# Side-chain swaps in an antibody Fv against ribosomal protein mL53

The target was large ribosomal subunit protein mL53 from Oomycota: MAARDVIRFLKKAEISFSSFDSRATGACEFYRQLNATKTKKVNPKCEVVYNVAVHGKSDPLIKLTFINDKQEKYHVPGRDVRDIFNDIEYHCSQIESDLEAQGKSMD

The starting Fv, numbered sequentially along each chain, was: VH: EVQLVQSGAEVKKPGASVKVSCKASGYTFTGYSIHWVRQAPGQGLEWIGGISLLFGLTVYRRKFQGRVTMTADTSTSTVYMELSSLRSEDTAVYYCARQGNSGYFDVWGQGTLVTVSS VL: DVQVTQSPSSLSASVGDRVTITCRSSQSVQLDPITNLLSWYLHKPGKAPQLLIYEASNRASGVPDRFSGSGSGTDFTLTISSLQPEDFATYYCMQYRVFPITFGQGTKVEIK

Structure prediction before any mutation:
Amino acid sequence: MAARDVIRFLKKAEISFSSFDSRATGACEFYRQLNATKTKKVNPKCEVVYNVAVHGKSDPLIKLTFINDKQEKYHVPGRDVRDIFNDIEYHCSQIESDLEAQGKSMD
Amino acid sequence: EVQLVQSGAEVKKPGASVKVSCKASGYTFTGYSIHWVRQAPGQGLEWIGGISLLFGLTVYRRKFQGRVTMTADTSTSTVYMELSSLRSEDTAVYYCARQGNSGYFDVWGQGTLVTVSS
Amino acid sequence: DVQVTQSPSSLSASVGDRVTITCRSSQSVQLDPITNLLSWYLHKPGKAPQLLIYEASNRASGVPDRFSGSGSGTDFTLTISSLQPEDFATYYCMQYRVFPITFGQGTKVEIK
Repeated sequence: MAARDVIRFLKKAEISFSSFDSRATGACEFYRQLNATKTKKVNPKCEVVYNVAVHGKSDPLIKLTFINDKQEKYHVPGRDVRDIFNDIEYHCSQIESDLEAQGKSMD
Repeated sequence: EVQLVQSGAEVKKPGASVKVSCKASGYTFTGYSIHWVRQAPGQGLEWIGGISLLFGLTVYRRKFQGRVTMTADTSTSTVYMELSSLRSEDTAVYYCARQGNSGYFDVWGQGTLVTVSS
Repeated sequence: DVQVTQSPSSLSASVGDRVTITCRSSQSVQLDPITNLLSWYLHKPGKAPQLLIYEASNRASGVPDRFSGSGSGTDFTLTISSLQPEDFATYYCMQYRVFPITFGQGTKVEIK
């Protein structure tokens, strides 16, 4: 499960979109999947925040803080949720590789 | 003509709940959000929260979190606000307001007086 | 939260007077160089609030041109160039850049 895999690498996920922006469907689905009870049980320490933008002029935005404290921003207007997860999973694999090189594991 | 028509005045005891309705007409219901704003006697306007009809998501002012629930029935183009564990300080006129794409409130309901008294 | 403070809290004026109401936010409500997410409402007892100005300076449909809005960032002004009998009301500014949406405390404009 993409959301369950991704949340393991996160300290915080902030998802921002306007309730009127039809380009935000992917961002909304990303939030719904990360905020699901089963997903949050995988990493209860991860803060999942939905920032409803009052206006529709700004792009839907996903801001992630990873377990290595790096932050990444993903502008996702019109992006399908699968493509969103694919981009994030790529970064997660880099973190996992870095941990393995240090003789560490996820947990 | 764009209209928001609210349910009638309510009188409640402390500890009870109230559910106020806001029926929309004259526009595409799911294309706008509906927000609730109240005015207590002698006070200004206070935003309570809102519901996105496009996504079915809600946002509440922190002080109302846990006591307020906003729902919508698209078949009747009606939004509901339910406020529980009522206190005397919840006595106010409650307004629904339509929020457009640009974020401001362009159309308001007529208001619903909710009185909480022992 | 973004606090919004209006000045004055009340004023007395005569028909024909120029009225100026100010609104200050504790944080910038500017979205981009030309867009400020602040609106002004007129409210009379027993009536629904009425939108006057959106995005700091744009008049809503049907609003007379004696109403004008200006300002940017944190400081905003509503001006009524020549007060009319129907303008005696309470005026509110509202920031809508971020949640929670917040209103100024209101400015009551009374007949002198």

All structures and outcomes here were computed rather than measured, so every statement about binding is a prediction drawn from a modelled interface.

## Heavy-chain Leu54Lys and Asn101Asp, light-chain Leu31Tyr

The first mutant placed charges at heavy-chain Leu54 (CDR-H2), which had touched target Ser19 and Phe20, and heavy-chain Asn101 (CDR-H3), also against Phe20. Tyrosine replaced light-chain Leu31 (CDR-L1), beside target His55 and Lys57. Predicted affinity was lower, and the starting design remained the current lead. No reliable pose emerged. Burying charges beside an aromatic ring may have been costly, but the swaps were not tested separately.

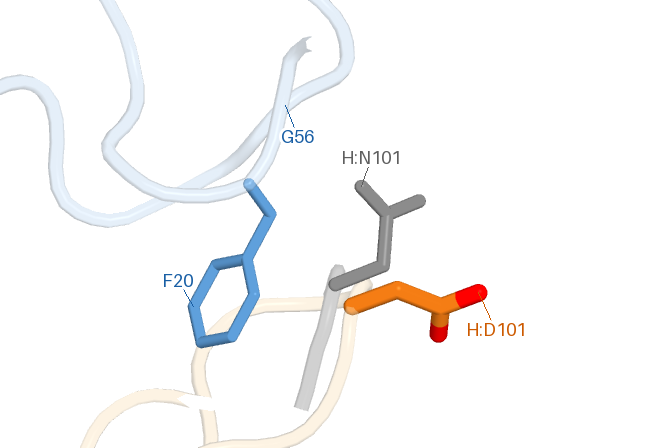
Heavy-chain Asn101Asp is overlaid on the earlier pose near target Phe20 and Gly56, with the old side chain gray, the new one orange and target residues blue. Only one of the repeated predictions is pictured each time, with dashes for its possible hydrogen bonds; the text counts only contacts that most of the models share.

## Heavy-chain Ser33Ile

Isoleucine replaced heavy-chain Ser33 (CDR-H1), which had hydrogen-bonded to target Ser19 and rested against Phe20. The mutant ranked worse and could not be placed with confidence. A bulky, β-branched side chain probably fitted poorly here.

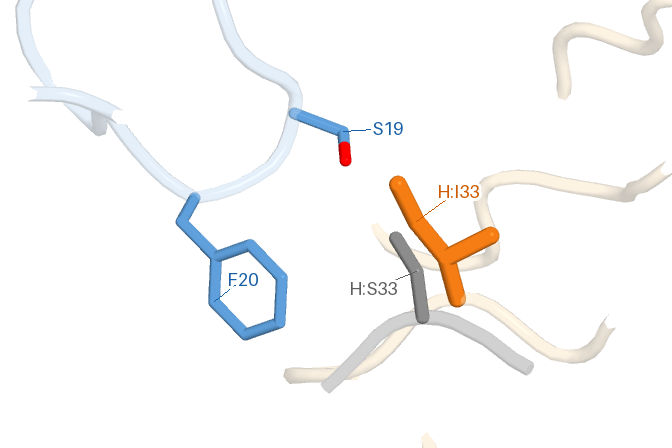
Heavy-chain Ser33Ile is shown with target Ser19 and Phe20.

## Heavy-chain Gly100Trp

Heavy-chain Gly100 (CDR-H3), which had only grazed target Phe20, became tryptophan. The swap was predicted to destabilize the complex. Its contacts were uncertain, but the large indole may have crowded the loop.

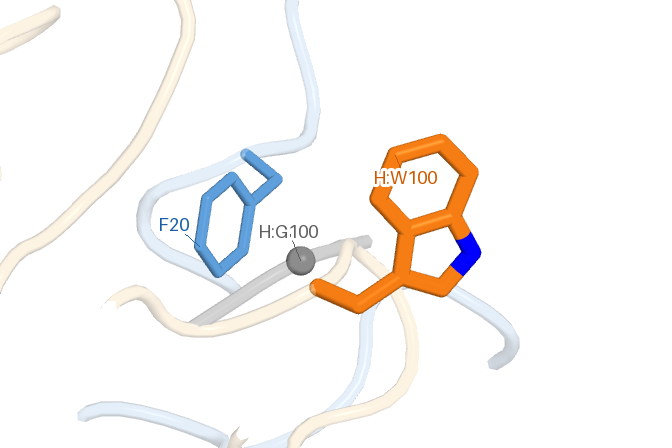
Heavy-chain Gly100Trp is overlaid on the earlier pose beside target Phe20.

## Heavy-chain Leu53Pro, Phe55Leu and Leu57Met, light-chain Leu31Tyr

In CDR-H2, heavy-chain Leu53 had made no lasting contact, while Leu57 had touched target Phe17 and Tyr50. Heavy-chain Phe55 had lain against target Phe17, Ser19, Ala24 and Cys28, its backbone hydrogen-bonded to Arg32. Light-chain Leu31 had met target His55 and Lys57. With all four swapped, the modelled interface improved, and this mutant became the current lead.

Heavy-chain Leu55 kept the packing partners and added target Thr25, though the Arg32 bond was absent. Heavy-chain Met57 additionally reached target Cys28. Heavy-chain Pro53 stayed out of contact, and light-chain Tyr31 kept the same neighbours. Elsewhere, heavy-chain Leu54 moved from target Ser19 and Phe20 to Ser22, heavy-chain Gln99 bonded to the backbone of target Val54, and heavy-chain Asn101 met target Gly56. Flexible nonpolar side chains plausibly suited the target helix bearing Thr25 and Cys28, although no single swap could be credited.

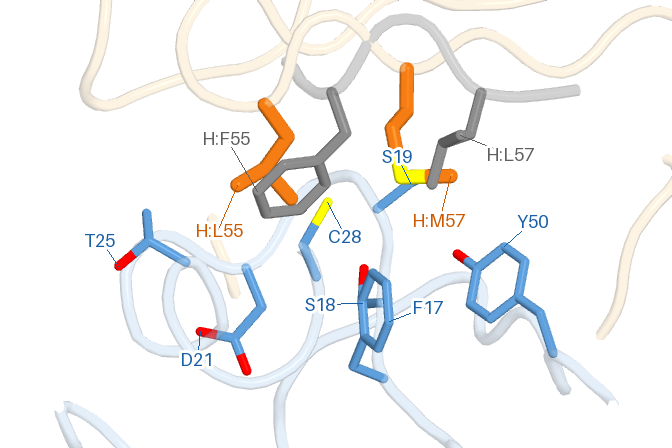
Heavy-chain Phe55Leu and Leu57Met are shown with target Phe17, Ser19, Thr25, Cys28 and Tyr50.

## Heavy-chain Ile51His, light-chain Arg97Lys

Histidine replaced heavy-chain Ile51, which had no persistent target contact, and lysine replaced light-chain Arg97 (CDR-L3), which had brushed target Val54 and His55. Predicted affinity was essentially unchanged, and neither swap was kept. The histidine remained out of contact and the lysine only skimmed target Val54, suggesting that both positions were peripheral in this design.

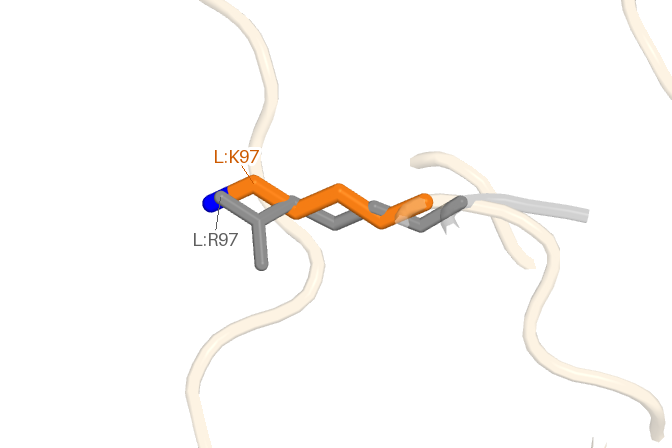
Light-chain Arg97Lys is shown with no target residue close enough to draw.

## Heavy-chain Ser33Val, Leu55Thr and Asn101Gln

Valine replaced heavy-chain Ser33 beside target Phe20, and threonine replaced heavy-chain Leu55 on the target patch from Phe17 to Cys28. Heavy-chain Asn101, hydrogen-bonded to the backbone of target Gly56, was lengthened to glutamine. The mutant ranked far worse and gave no dependable pose. Threonine may have been too short and polar for the patch, though either other swap could have contributed.

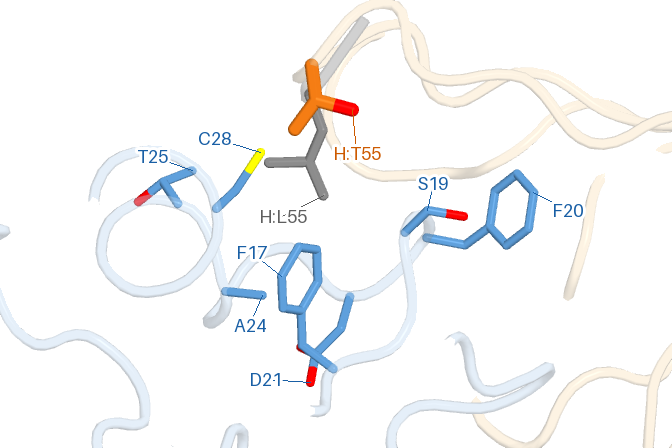
Heavy-chain Leu55Thr is overlaid on the earlier pose among target Phe17, Ser19, Ala24, Thr25 and Cys28.

## Heavy-chain Leu55Ser and Asn101Gln, light-chain Tyr31Glu

Here heavy-chain Leu55 on that patch became serine, and heavy-chain Asn101, at target Gly56, again became glutamine. Glutamate replaced light-chain Tyr31, which had rested on target His55 and Lys57. The modelled interface deteriorated sharply, leaving the contacts unresolved. Lost packing surface probably outweighed any attraction between glutamate and the target lysine.

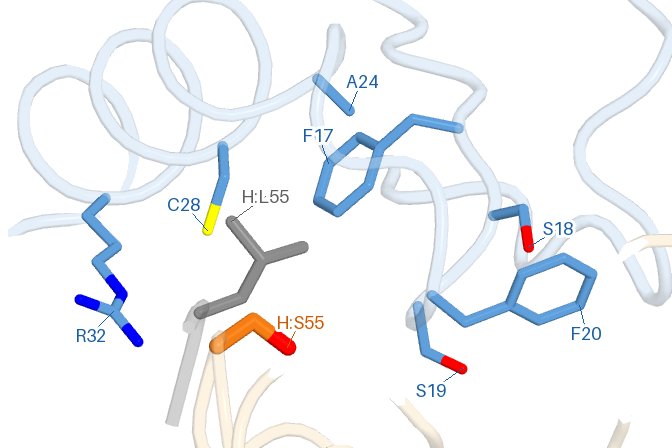
Heavy-chain Leu55Ser is shown with target Phe17, Ser19, Ala24, Cys28 and Arg32.

## Heavy-chain Ser33Pro and Gly103Glu, light-chain Phe99Ala

Before these swaps, heavy-chain Ser33 had touched target Phe20, and heavy-chain Gly103 (CDR-H3) had grazed target Val54 and His55. Light-chain Phe99 (CDR-L3) had covered target Val52, Ala53 and Val54. The combination was predicted to stabilize the complex and became the current lead.

Heavy-chain Pro33 still met target Phe20, heavy-chain Glu103 found no steady partner, and light-chain Ala99 scarcely reached target Val54. Heavy-chain Tyr104 took over from Gln99 in bonding to the backbone of target Val54, and light-chain Tyr31 gained target Ser58. Heavy-chain Ser52 and Asn101 lost bonds to the target backbone at Ser19 and Gly56, respectively. Compact proline may have steadied CDR-H1 without isoleucine's bulk, but the contacts did not clearly explain the gain.

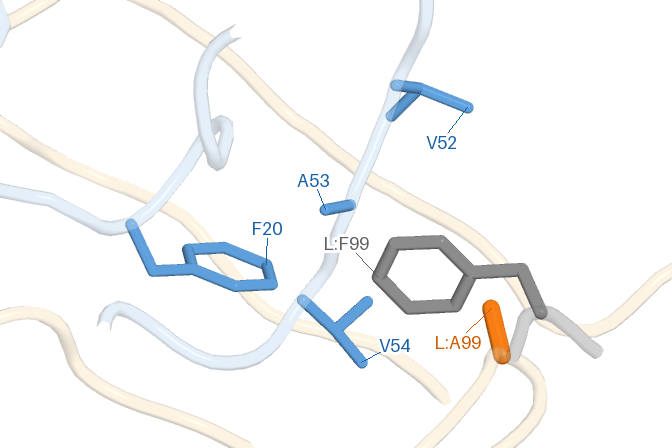
Light-chain Phe99Ala is shown with target Phe20, Val52, Ala53 and Val54.

## Heavy-chain Ser52Ala and Leu54Val

These swaps trimmed heavy-chain Ser52, which had touched target Phe20, and heavy-chain Leu54, which had touched target Ser22 and Thr25. Predicted affinity was much lower, and no trustworthy pose was found. CDR-H2 may have depended on the serine hydroxyl, the reach of leucine, or both.

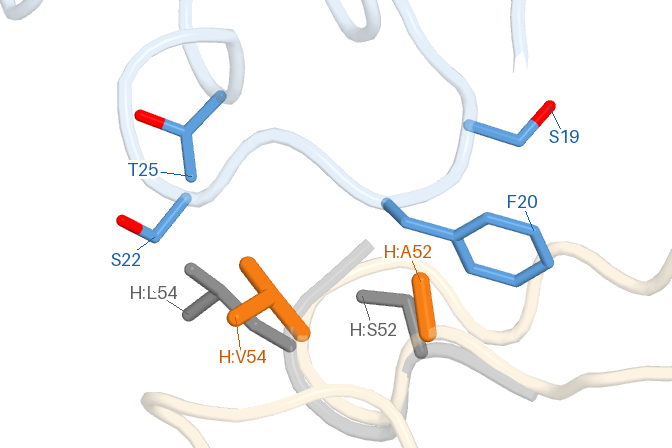
Heavy-chain Leu54Val and Ser52Ala are overlaid on the earlier pose with target Ser19, Phe20, Ser22 and Thr25.

## Heavy-chain Pro33Val and Met57Arg, light-chain Ala99Leu

Valine replaced heavy-chain Pro33 at target Phe20, and arginine replaced heavy-chain Met57 among target Phe17, Ser19, Cys28 and Tyr50. Light-chain Ala99, just within reach of target Val54, grew to leucine. Together the swaps were expected to hurt severely. The geometry was uncertain, but a charge in a largely nonpolar site and renewed β-branching at heavy-chain position 33 were both plausible causes.

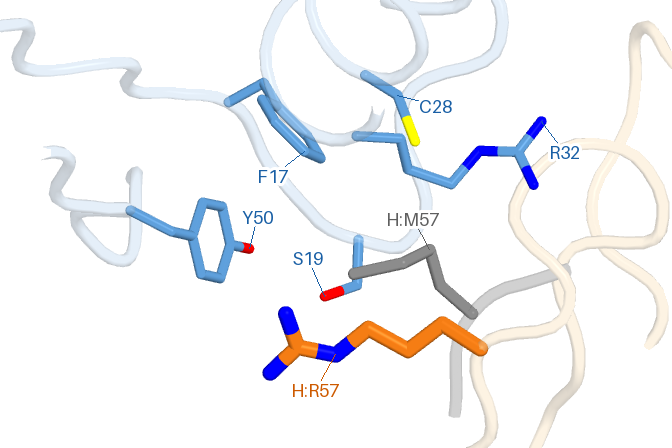
Heavy-chain Met57Arg is shown with target Phe17, Ser19, Cys28, Arg32 and Tyr50.

## Heavy-chain Gly56Gln and Met57Gln

Glutamine replaced both heavy-chain Gly56, which had brushed target Arg32, and heavy-chain Met57, in the site lined by target Phe17 and Tyr50. The mutant ranked about level with the current lead and was not adopted. Heavy-chain Gln56 hydrogen-bonded through its backbone to target Arg32. Heavy-chain Gln57 left the aromatic rings, kept target Ser19 and Cys28, and also bonded to Arg32. The polar contacts may have offset the lost packing.

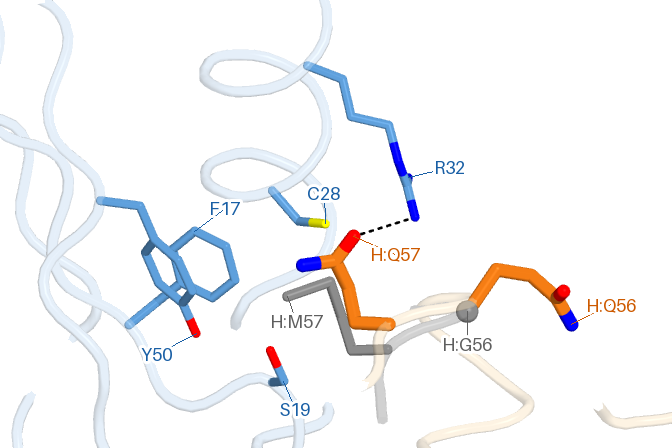
Heavy-chain Met57Gln and Gly56Gln are shown with target Phe17, Ser19, Cys28, Arg32 and Tyr50.

## Heavy-chain Gly50Ser and Leu54Gly, light-chain Ile101Leu

Heavy-chain Gly50 had skimmed target Phe20, heavy-chain Leu54 had leaned on target Ser22 and Thr25, and light-chain Ile101 (CDR-L3) had touched target Val54. When they were swapped, the modelled interface deteriorated.

Heavy-chain Ser50 grazed target Val52, heavy-chain Gly54 held no contact, and light-chain Leu101 shifted to target Ala53. Heavy-chain His35, Leu55 and Met57 also lost target Phe20, Ala24 and Cys28, respectively. Removing the CDR-H2 leucine may have loosened its neighbours, though its effect was not isolated.

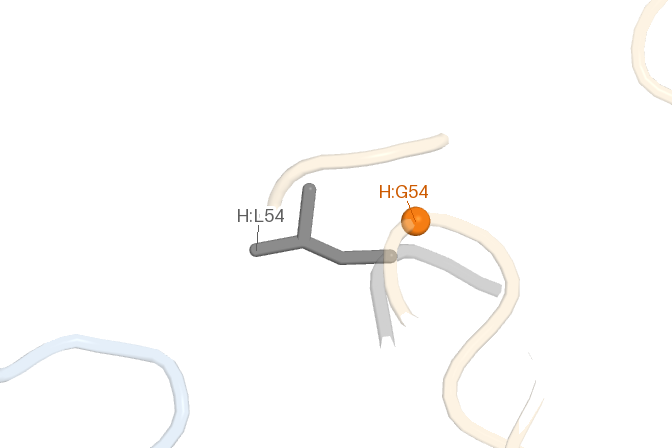
Heavy-chain Leu54Gly is shown with the old binder overlaid on the new pose and no target residue close enough to draw.

## Heavy-chain Ser52Ala, Leu55His and Val59Ala, light-chain Leu37Asn

Alanines replaced heavy-chain Ser52 and Val59, both against target Phe20. Histidine replaced heavy-chain Leu55 on target Ser19, Ala24, Thr25 and Cys28, and asparagine replaced light-chain Leu37 (CDR-L1) on target His55 and Lys57. The set was predicted to destabilize the complex greatly, and no pose was convincing. Losing nonpolar surface at several sites at once was a likely cause.

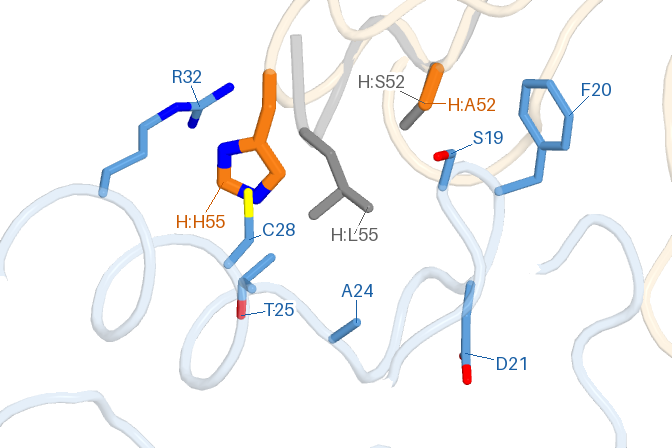
Heavy-chain Leu55His and Ser52Ala are overlaid on the earlier pose with target Ser19, Phe20, Ala24, Thr25 and Cys28.

## Heavy-chain Gly31Asp

Aspartate replaced heavy-chain Gly31 (CDR-H1), which had no lasting contact with the target. Predicted affinity was higher, and the mutant became the current lead. The aspartate had no steady partner either, so contacts did not explain the result. Reduced loop flexibility or longer-range electrostatics may have contributed.

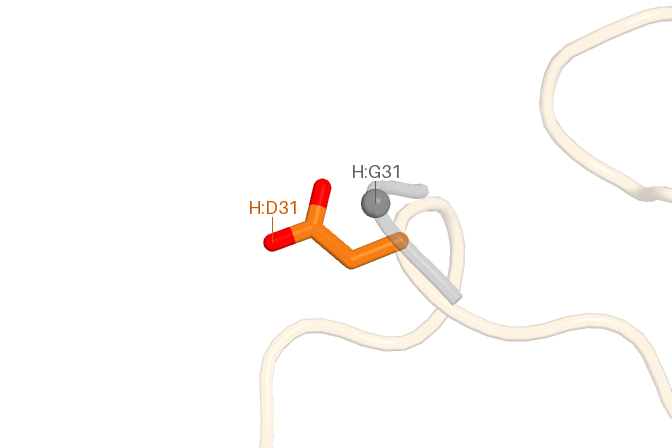
Heavy-chain Gly31Asp is shown with no target residue close enough to draw.

## Heavy-chain Gly56Asp and Gly100Val

Heavy-chain Gly56, lightly touching target Arg32, became aspartate, and heavy-chain Gly100, by then without steady contact, became valine. The pair was expected to help and was carried into the current lead.

Heavy-chain Asp56 hydrogen-bonded through its backbone to target Arg32, while heavy-chain Val100 stayed off the target. Heavy-chain Ser102 now bonded to the backbone of target Phe20 and touched His55, and heavy-chain Glu103 formed a salt bridge with target Lys57. Heavy-chain Gln99 lost its packing against target Phe20, and heavy-chain Tyr104 its bond to target Val54. Valine, much smaller than tryptophan, may have reshaped CDR-H3 without crowding it, and aspartate may have suited the nearby arginine, but their effects could not be separated.

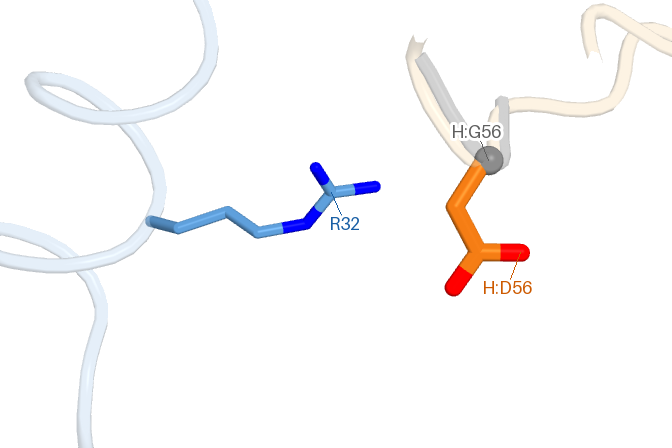
Heavy-chain Gly56Asp is shown with target Arg32.

## Heavy-chain Ser52Arg, light-chain Leu37Ala

Arginine replaced heavy-chain Ser52 beside target Phe20, and alanine replaced light-chain Leu37 against target His55 and Lys57. The mutant ranked far worse, with no well-defined pose. Arginine probably overfilled a tight space, while alanine may have left a gap.

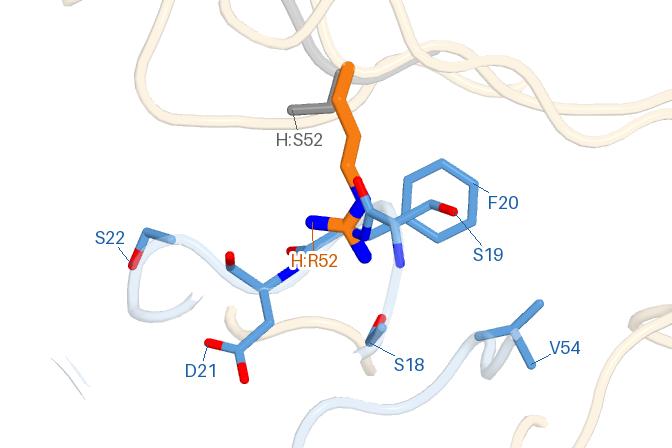
Heavy-chain Ser52Arg is overlaid on the earlier pose near target Ser19, Phe20, Asp21 and Val54.

## Heavy-chain Leu55Phe, light-chain Thr35Arg

Heavy-chain Leu55, on target Ser19, Ala24, Thr25 and Cys28, reverted to phenylalanine. Arginine replaced light-chain Thr35 (CDR-L1), which had grazed target Lys57. Predicted affinity was far lower, and contacts could not be assigned reliably. The starting design had accommodated phenylalanine, so perhaps the remodelled interface no longer had room for it, or the arginine was repelled by the target lysine.

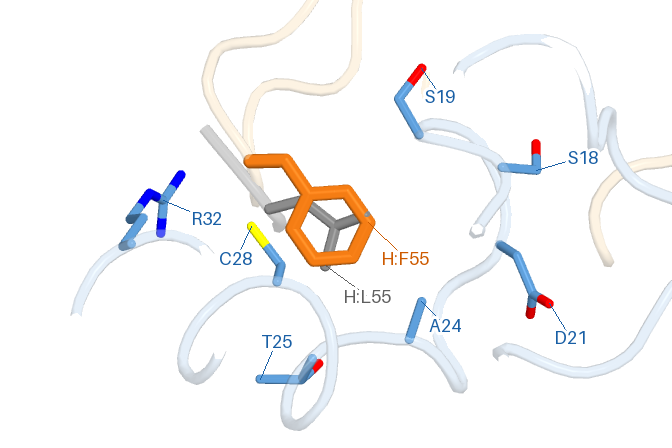
Heavy-chain Leu55Phe is shown with target Ser19, Ala24, Thr25, Cys28 and Arg32.

## Heavy-chain Leu54His

Histidine replaced heavy-chain Leu54, which had rested on target Ser22 and Thr25. The swap was expected to hurt and was not kept. Histidine still touched target Ser22 but exchanged packing against Thr25 for a hydrogen bond. That bond probably did not repay the lost nonpolar contact and the cost of shedding water.

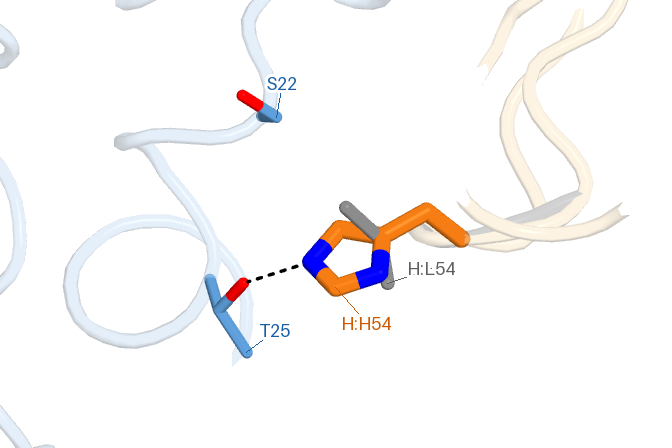
Heavy-chain Leu54His is shown with target Ser22 and Thr25.

## The final design

The best design was the one completed by heavy-chain Gly56Asp and Gly100Val. It also carried heavy-chain Gly31Asp, Ser33Pro, Leu53Pro, Phe55Leu, Leu57Met and Gly103Glu, with light-chain Leu31Tyr and Phe99Ala. It ranked far better than the start, and its interface was modelled with confidence.

Its sequence was: VH: EVQLVQSGAEVKKPGASVKVSCKASGYTFTDYPIHWVRQAPGQGLEWIGGISPLLDMTVYRRKFQGRVTMTADTSTSTVYMELSSLRSEDTAVYYCARQVNSEYFDVWGQGTLVTVSS VL: DVQVTQSPSSLSASVGDRVTITCRSSQSVQYDPITNLLSWYLHKPGKAPQLLIYEASNRASGVPDRFSGSGSGTDFTLTISSLQPEDFATYYCMQYRVAPITFGQGTKVEIK

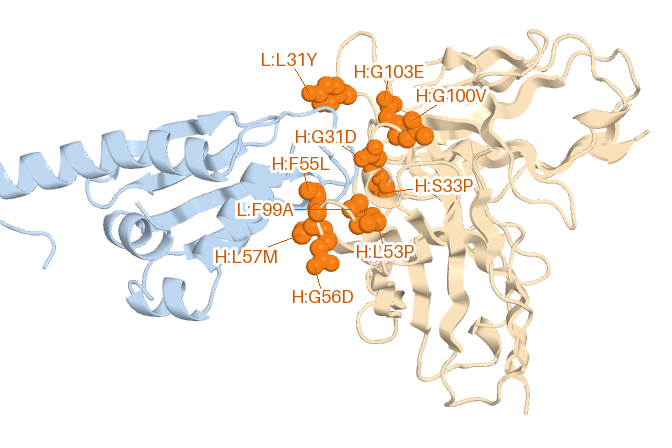
The final complex is shown with the target pale blue, the binder pale orange and side chains that differ from the start as orange spheres.

## What the target wanted from a binder

The predictions favored a close fit around target Phe20, supplied by heavy-chain Pro33, His35, Ser52 and Val59, with heavy-chain Ser102 bonding to its backbone. Around the target helix, they favored leucines at heavy-chain positions 54 and 55 and a flexible, uncharged residue at 57, where methionine reached target Phe17 and Tyr50.

Light-chain Ala99 and Ile101 gave target Val54 aliphatic partners. Light-chain Tyr31 and Leu37 covered target His55 and Lys57, with the tyrosine hydrogen-bonding to target Ser58 and the Lys57 backbone, and light-chain Arg97 to target His55. Acidic residues appeared to suit the basic edges: heavy-chain Glu103 and light-chain Glu55 paired with target Lys57, and heavy-chain Asp56 lay by target Arg32. Heavy-chain Asp31 was favored without direct contact.

Single swaps argued against heavy-chain Ile33, Trp100 and His54. Less certainly, because the swaps came in groups, the predictions disfavored replacing heavy-chain Ser52, shortening heavy-chain Leu54 or light-chain Leu37, making heavy-chain position 55 polar, and placing positive charge at heavy-chain positions 54 and 57 or beside target Lys57.